The target is a PIN domain-containing protein from Cyanophyceae.

Target sequence: MKAIFADTFYWIALINSRDTWHLRAIEVSQELSNSPLIISDGIIDELFAYSSKRGDLMRLKVSELYKIFLKDPNIQIIFYTPEIRQKGIDLYEQRPDKGYSLVDCISMVIMKEIGISEVLTNDKHFAQEGFTILFPE

Starting nanobody, numbered sequentially along the chain: DVQLQESGGGLVQAGGSLRLSCAASGSIFDFFELGWWRQAPGKEREFVARIRGFILIELADSVKGRFTISIDSAENTLALQMNRLKPEDTAVYYCFAKDEDDYWGQGTQVTVSS

Structure prediction before any mutation:
Amino acid sequence: MKAIFADTFYWIALINSRDTWHLRAIEVSQELSNSPLIISDGIIDELFAYSSKRGDLMRLKVSELYKIFLKDPNIQIIFYTPEIRQKGIDLYEQRPDKGYSLVDCISMVIMKEIGISEVLTNDKHFAQEGFTILFPE
Amino acid sequence: DVQLQESGGGLVQAGGSLRLSCAASGSIFDFFELGWWRQAPGKEREFVARIRGFILIELADSVKGRFTISIDSAENTLALQMNRLKPEDTAVYYCFAKDEDDYWGQGTQVTVSS
């Protein structure tokens, strides 16, 4: 099966029942139940930042989600190295007019290096760089 | 005030199949953990299957390869497909849901005859 990069958008949609995309993300998760998923340090950090001021329940859900990332054999965490971070910063600098976050840039670098083209996001920045976004509308 | 309602239990011959369903009074998708437990007469309630965070599926060793847990988003239900049933699977099956608190259904009887 092809691996898929799972952006912060996807995980927030899954764990926040009030997210506009909640039901759609659940449907997608059931369709992809055996597909390998890739995430990074940056995605994990964004999830914890997202939950930090959203109450005890959301903070617990993100902590439990992190434990799921460690336990599920279909989920691989790519840890940042100085080299990957620098490549992300290089892309960030090469696209001064695009408004990409550093996390997005590093995610794109990871995807290119491991040869994956699909990403669980609605963020058109990934489409602008030639990736296939799985929540287009 | 969450209510869970199981359905699909019954009597089946060994080797047969049953599909259990569980509906919640609200949305089943409000719960971070959803699962099935069972209790045979004179035994303690035991874990059967669960889904956590809508992605992590765990099955008890005794049912791996025979049972499948799933969520039906169209029907707003949690399901347990039970194949190649054995007399040892005879039990009352309970739906379980958890967010802040634990919620249990009233149970549905599954009886597997030899």

All structures and binding outcomes here are computational predictions, and none has been measured.

The first trial combines F32E in the binder's CDR1 with F54M in CDR2. Phe32 rests against the target's Lys61, Glu64 and Ile68, while Phe54 lies on its Leu14, His22 and Ile26 and makes backbone hydrogen bonds to its Ser29 and Gln30. Computed binding goes down sharply, and the starting design remains the current lead. The variant cannot be placed reliably on the target. Losing two rings may remove too much nonpolar contact, but the mutations cannot be judged separately.

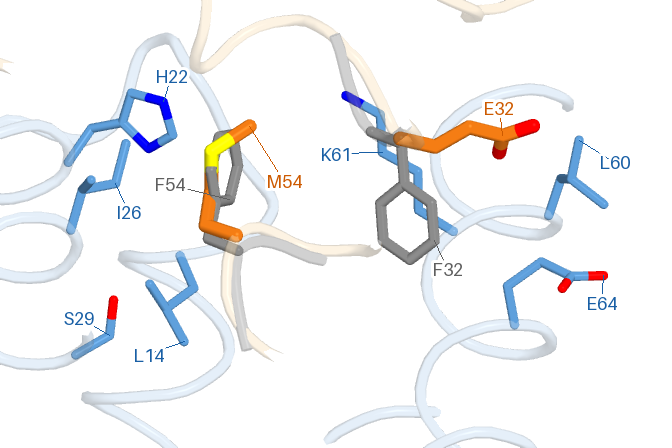
F32E and F54M, laid onto the starting pose near target Leu14, His22, Ile26, Lys61 and Glu64, with old side chains gray, new ones orange and target residues blue. Only one of the repeated predictions is pictured each time, with dashes for its possible hydrogen bonds; the text counts only contacts that most of the models share.

Trial 2 makes a single CDR2 mutation, G53F, at a glycine that only grazes the target's Leu14 and Ile68. The modelled interaction gets much stronger, and this becomes the current lead. Phe53 reaches the target's Ile15, Lys61, Glu64, Leu65 and Ile68, while the binder's Phe32 gives up Glu64 and Ile68. The ring probably fills a space between helices that glycine left empty. Lysine and glutamate can help line such a site because their charged tips sit on nonpolar stems.

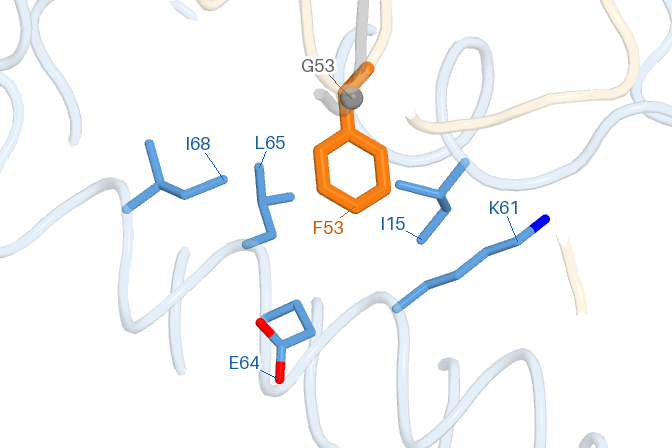
G53F among target Ile15, Lys61, Glu64, Leu65 and Ile68.

Next come F54V and I55L in CDR2. Phe54 covers the target's Leu14, His22 and Ile26, and Ile55 now touches its Ser29 and Leu32. The predicted effect is strongly negative, so neither is kept. Val54 retains only Ile26, and Leu55 contacts the target's Trp11 instead of its former partners. Valine is probably too short to span the patch, though Leu55 may share the blame.

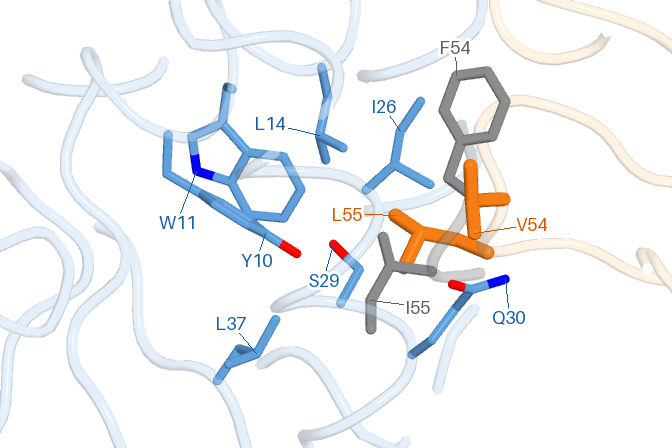
F54V and I55L near target Trp11, Leu14, Ile26 and Ser29.

Trial 4 pairs F53L with I55S, changing the ring beside the target's Ile15, Leu65 and Ile68 and the isoleucine beside its Ser29. The pair is predicted to weaken binding greatly and is dropped. No dependable pose emerges, so contacts offer no explanation, although both mutations reduce the loop's nonpolar bulk.

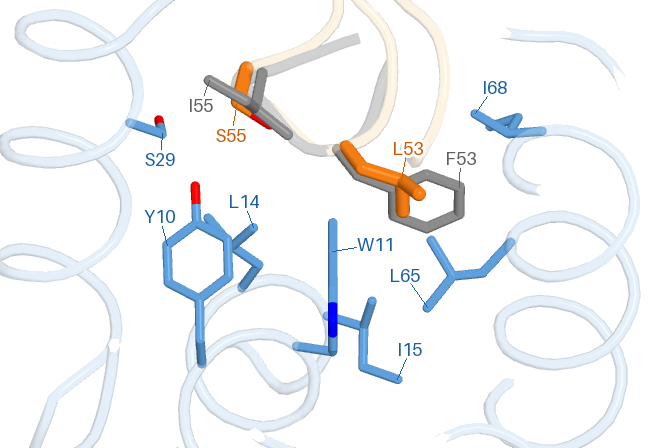
F53L and I55S with target Ile15, Ser29, Leu65 and Ile68.

In trial 5, F32L replaces a ring that now touches only the target's Lys61, and F53S replaces the one between its Ile15 and Leu65. Computed binding falls steeply, leaving the current lead in place. Again the binder's position is uncertain. A small, polar serine would plausibly leave the Phe53 site unfilled.

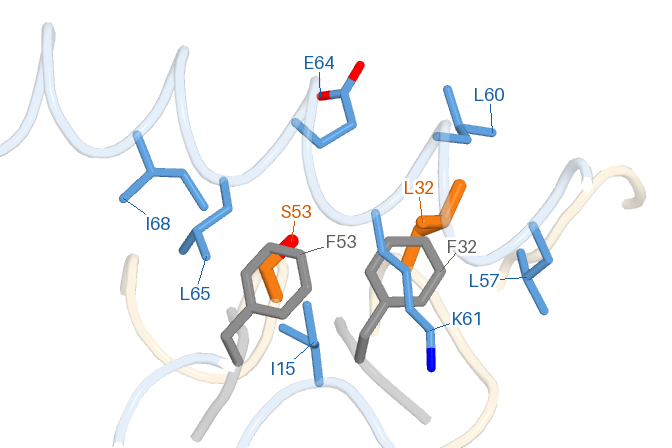
F32L and F53S near target Ile15, Lys61, Leu65 and Ile68.

Trial 6 tests R52L in CDR2 and D99E in CDR3. Arg52 leans on the target's Ile68, and Asp99 has no consistent partner in the current lead. Together they are predicted to improve binding, and both are carried forward. Leu52 keeps the Ile68 contact, while Glu99 touches the target's Leu57 and forms a salt bridge with its Lys61. The binder's Glu58 also pairs with target Lys71. Glutamate's extra carbon may help it reach Lys61, and leucine suits a nonpolar neighbor, but either mutation could account for the gain.

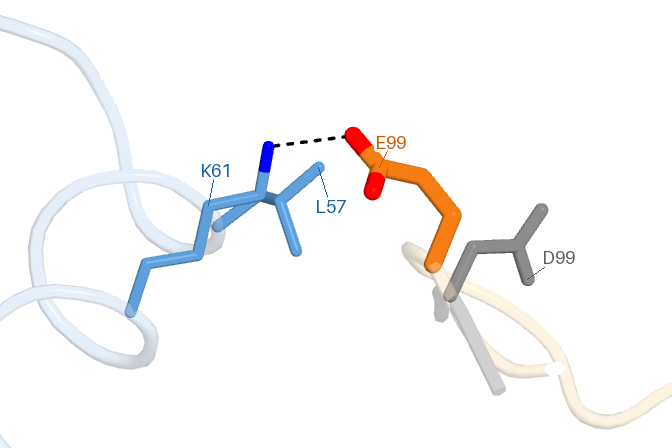
D99E beside target Leu57 and Lys61.

L56F and I57T follow in trial 7. The binder's Leu56, in CDR2, touches the target's Ile68 and Asp72, whereas its Ile57 makes no lasting contact. The predicted effect is positive, making this the current lead. Phe56 keeps both partners and adds the target's Trp11, Leu65, Phe69 and Ile75, while Thr57 stays uninvolved. Wider coverage of a hydrophobic patch is a plausible reason, though an indirect effect of Thr57 cannot be excluded.

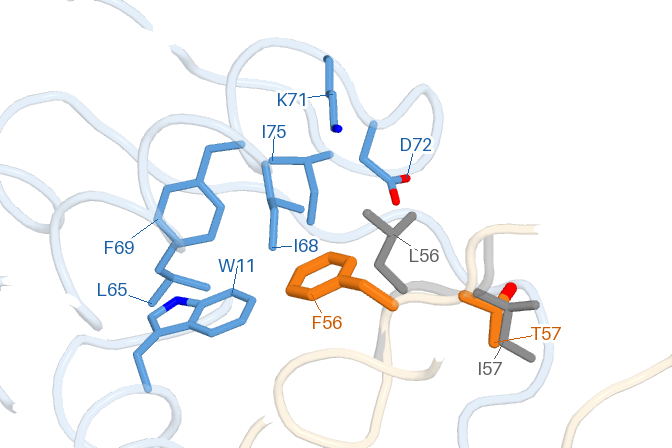
L56F and I57T near target Trp11, Leu65, Ile68, Phe69, Asp72 and Ile75.

Trial 8 puts leucines in place of two rings with F32L and F53L. Phe32 touches the target's Lys61, and Phe53 sits among its Ile15, Lys61, Glu64, Leu65 and Ile68. The modelled interaction becomes far weaker, and the variant is set aside. Leu32 picks up Glu64, but Leu53 loses both Glu64 and Ile68, and the backbone hydrogen bond from the binder's Phe29 to target His22 disappears. Being hydrophobic may not be enough at position 53 without a ring's size and shape.

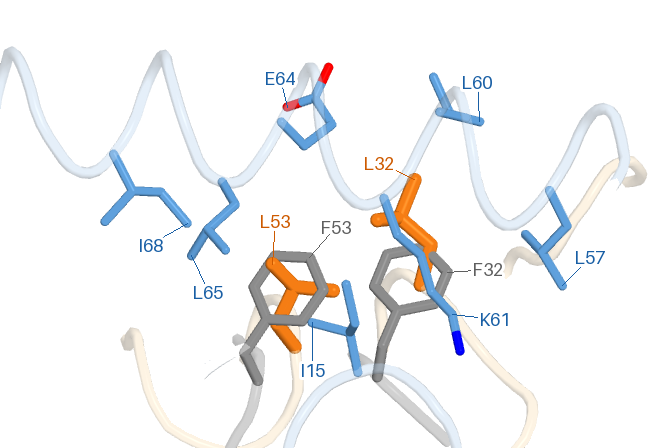
F32L and F53L with target Ile15, Lys61, Glu64, Leu65 and Ile68.

Trial 9 introduces two serines, L52S and F56S. Leu52 touches the target's Ile68, and Phe56 spreads over the patch around its Trp11 and Phe69. Computed binding is essentially unchanged, so the current lead stays. Ser52 still meets Ile68, Ser56 trades the ring's contacts for a hydrogen bond to target Asp72, and the binder's Ile55 gains target Leu37. These new contacts may compensate. The result tempers the reading of trial 7, since a residue can touch many partners and still be replaceable.

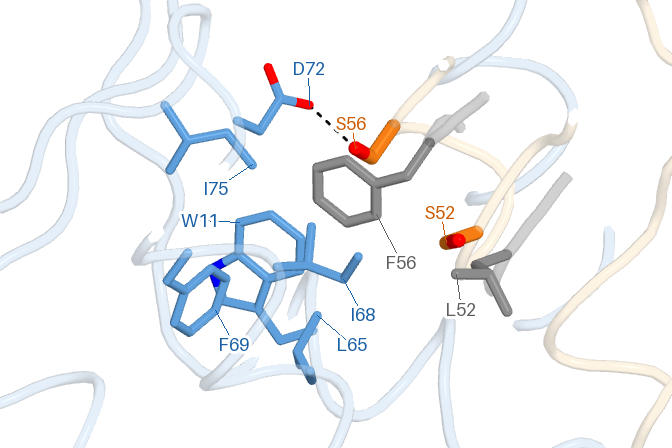
L52S and F56S near target Trp11, Ile68, Phe69 and Asp72.

In trial 10, F54Y adds a hydroxyl to the ring lying on the target's Leu14, His22 and Ile26. The predicted effect is neutral, and Phe54 is retained. Tyrosine keeps the same partners, suggesting that the ring does the work and the hydroxyl is simply tolerated.

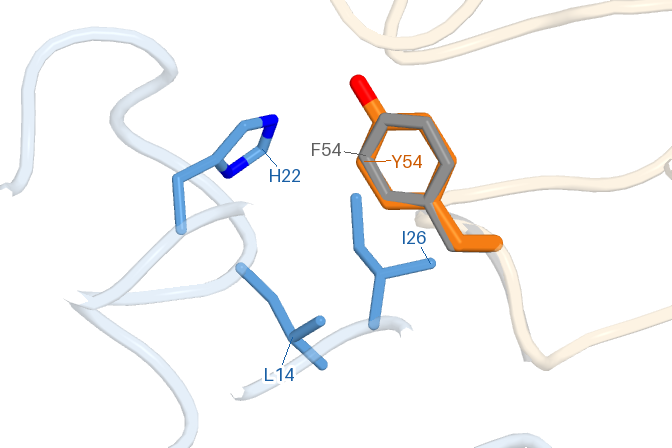
F54Y against target Leu14, His22 and Ile26.

Trial 11 combines L52M, next to the target's Ile68, with F53E, at the ring beside its Ile15 and Leu65. This is predicted to impair binding severely and is not adopted. The variant has no trustworthy pose. Glu53 is the likelier cause, as it would put a negative charge among nonpolar side chains and near target Glu64.

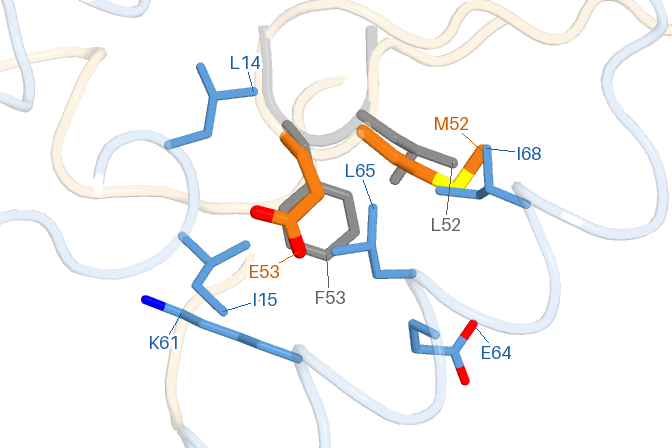
L52M and F53E with target Ile15, Glu64, Leu65 and Ile68.

For trial 12, F32Q replaces the ring on the target's Lys61, and F54Y again alters the one on its Leu14, His22 and Ile26. The modelled interaction holds about steady, and the current lead is unchanged. Gln32 only brushes Lys61 and Glu64, while Tyr54 keeps its patch and makes a backbone hydrogen bond to target Gln30. Because F54Y alone is neutral, Phe32 appears dispensable once Phe53 is present.

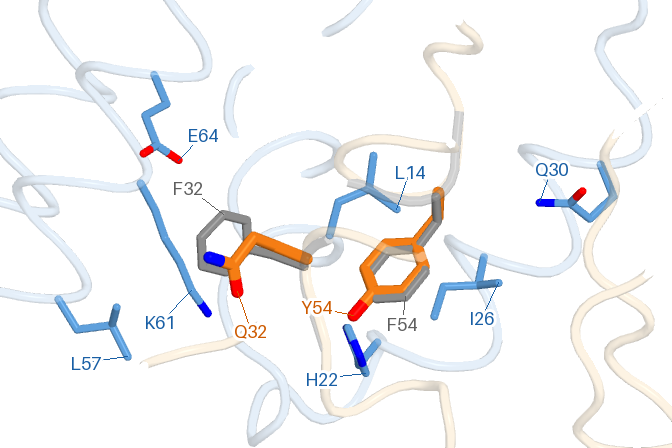
F32Q and F54Y near target Leu14, His22, Ile26, Gln30, Lys61 and Glu64.

Trial 13 makes F54H and E99D, changing the ring on the target's Leu14, His22 and Ile26 and the glutamate paired with its Lys61. Computed binding goes down, and both are discarded. His54 holds only Ile26, and Asp99 loses the salt bridge and scarcely reaches target Leu57. A smaller, more polar ring and a shorter acid could each contribute.

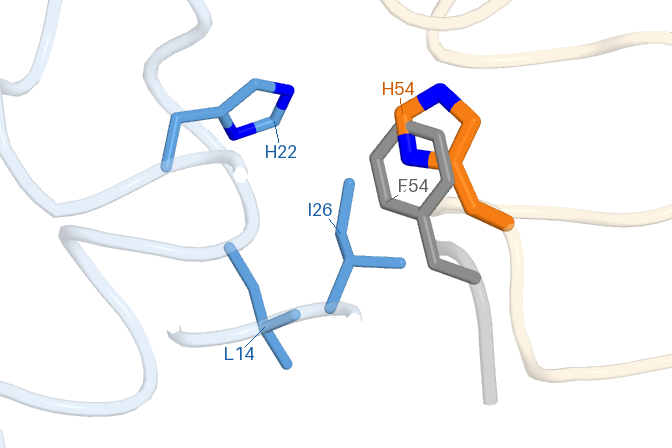
F54H beside target Leu14, His22 and Ile26.

In trial 14, F53L changes the ring among the target's Ile15, Lys61, Glu64, Leu65 and Ile68, and E99F changes the glutamate at its Leu57 and Lys61. The predicted effect is large and negative, so the current lead stands. Leu53 keeps only Ile15 and Leu65, and Phe99 touches Leu57 but cannot form a salt bridge. Both lose hold of Lys61, which may be part of the cost.

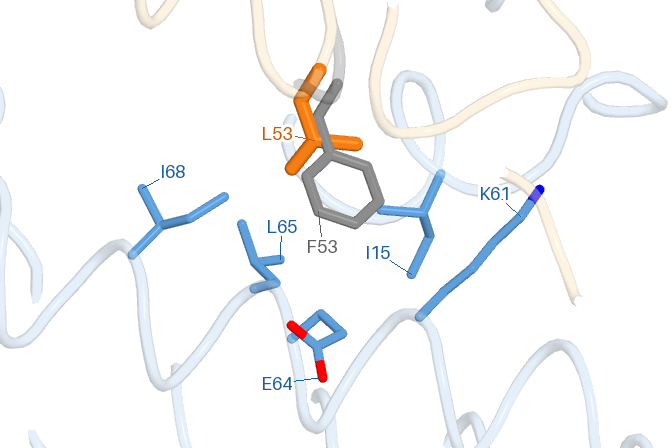
F53L among target Ile15, Lys61, Glu64, Leu65 and Ile68.

Trial 15 joins F53T with F54Y, at the neighboring rings that contact the target's Ile15 and Leu65 and its Leu14, His22 and Ile26, respectively. The pair is predicted to weaken binding markedly and is not kept. Thr53 makes only glancing contacts, and Tyr54 loses Leu14. Since F54Y is tolerated alone, this points most clearly to the loss of Phe53, whose space threonine seems too small to fill.

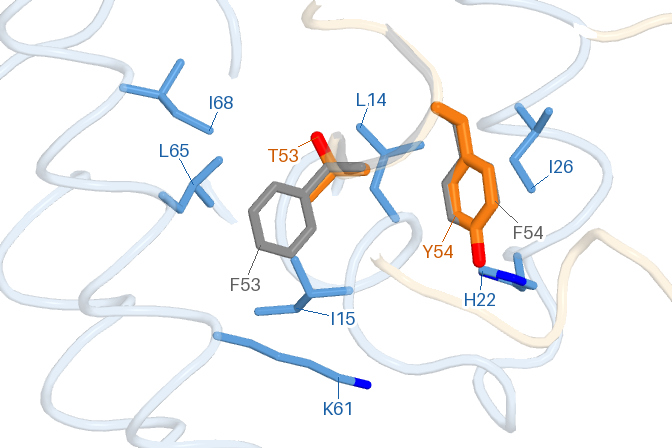
F53T and F54Y with target Leu14, Ile15, His22, Ile26 and Leu65.

Trial 16 tries D30Q in CDR1, where the binder's Asp30 lightly touches the target's Ser17. Computed binding hardly moves, and Asp30 stays. The glutamine makes the same faint contact, as expected for a position at the edge of the interface.

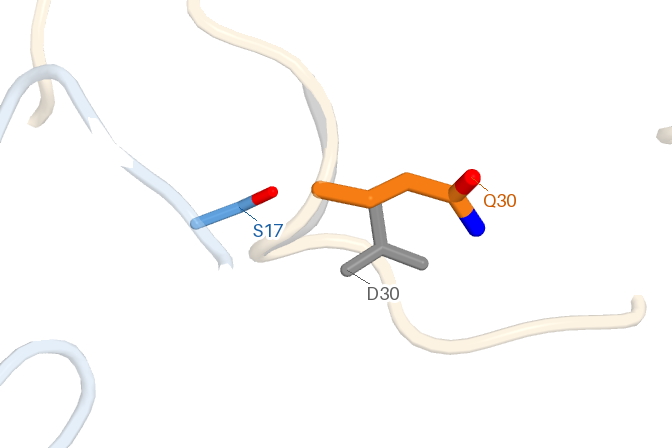
D30Q beside target Ser17.

Trial 17 combines F53L and F54E, replacing the ring beside the target's Ile15 and Leu65 and the ring over its Leu14, His22 and Ile26. The modelled interaction gets much weaker, and neither mutation is carried forward. The pose shifts, with Leu53 keeping only Ile15 and Leu65, Glu54 keeping only Ile26, and the binder's Phe29 losing its hydrogen bond to target His22. The two rings probably help seat the whole binder.

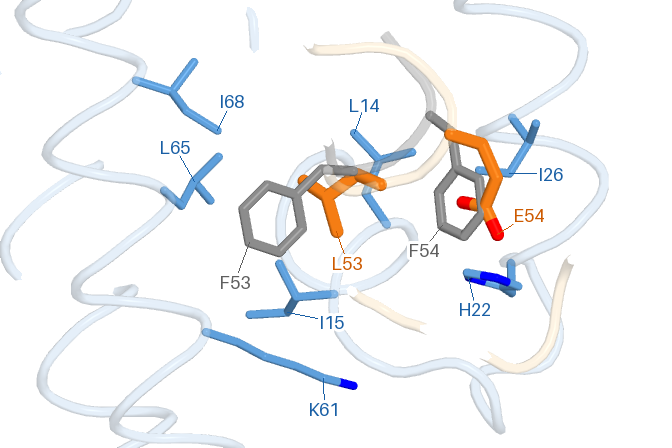
F53L and F54E near target Leu14, Ile15, His22, Ile26 and Leu65.

The best design overall comes from trial 7 and carries R52L, G53F, L56F, I57T and D99E. It is predicted to bind far more strongly than the start, with a confidently modelled interface.

Final sequence: DVQLQESGGGLVQAGGSLRLSCAASGSIFDFFELGWWRQAPGKEREFVARILFFIFTELADSVKGRFTISIDSAENTLALQMNRLKPEDTAVYYCFAKEEDDYWGQGTQVTVSS

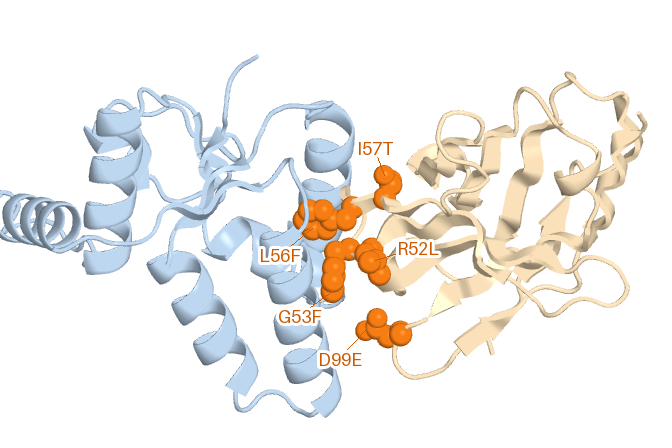
The final complex, with the target pale blue, the binder pale orange and side chains that differ from the start as orange spheres.

The predictions favor a binder that sets CDR2 aromatic rings against this target's largely nonpolar helical surface. The best-supported choice is phenylalanine at position 53, among the target's Ile15, Lys61, Glu64, Leu65 and Ile68. Position 54 suits phenylalanine or tyrosine over the target's Leu14, His22 and Ile26. Phe56 covers the patch around target Trp11 and Phe69, although serines at 52 and 56 together do about as well.

Around this core, the favored design has Glu99 reaching target Lys61, though its benefit is never isolated, and the unvaried Phe29 contacting target His22, Leu23 and Ile26. Binder positions 30 and 32 accept glutamine. The changes to avoid are smaller or charged side chains in place of Phe53 or Phe54: each was tried alongside another mutation, but every such variant is predicted to bind more weakly.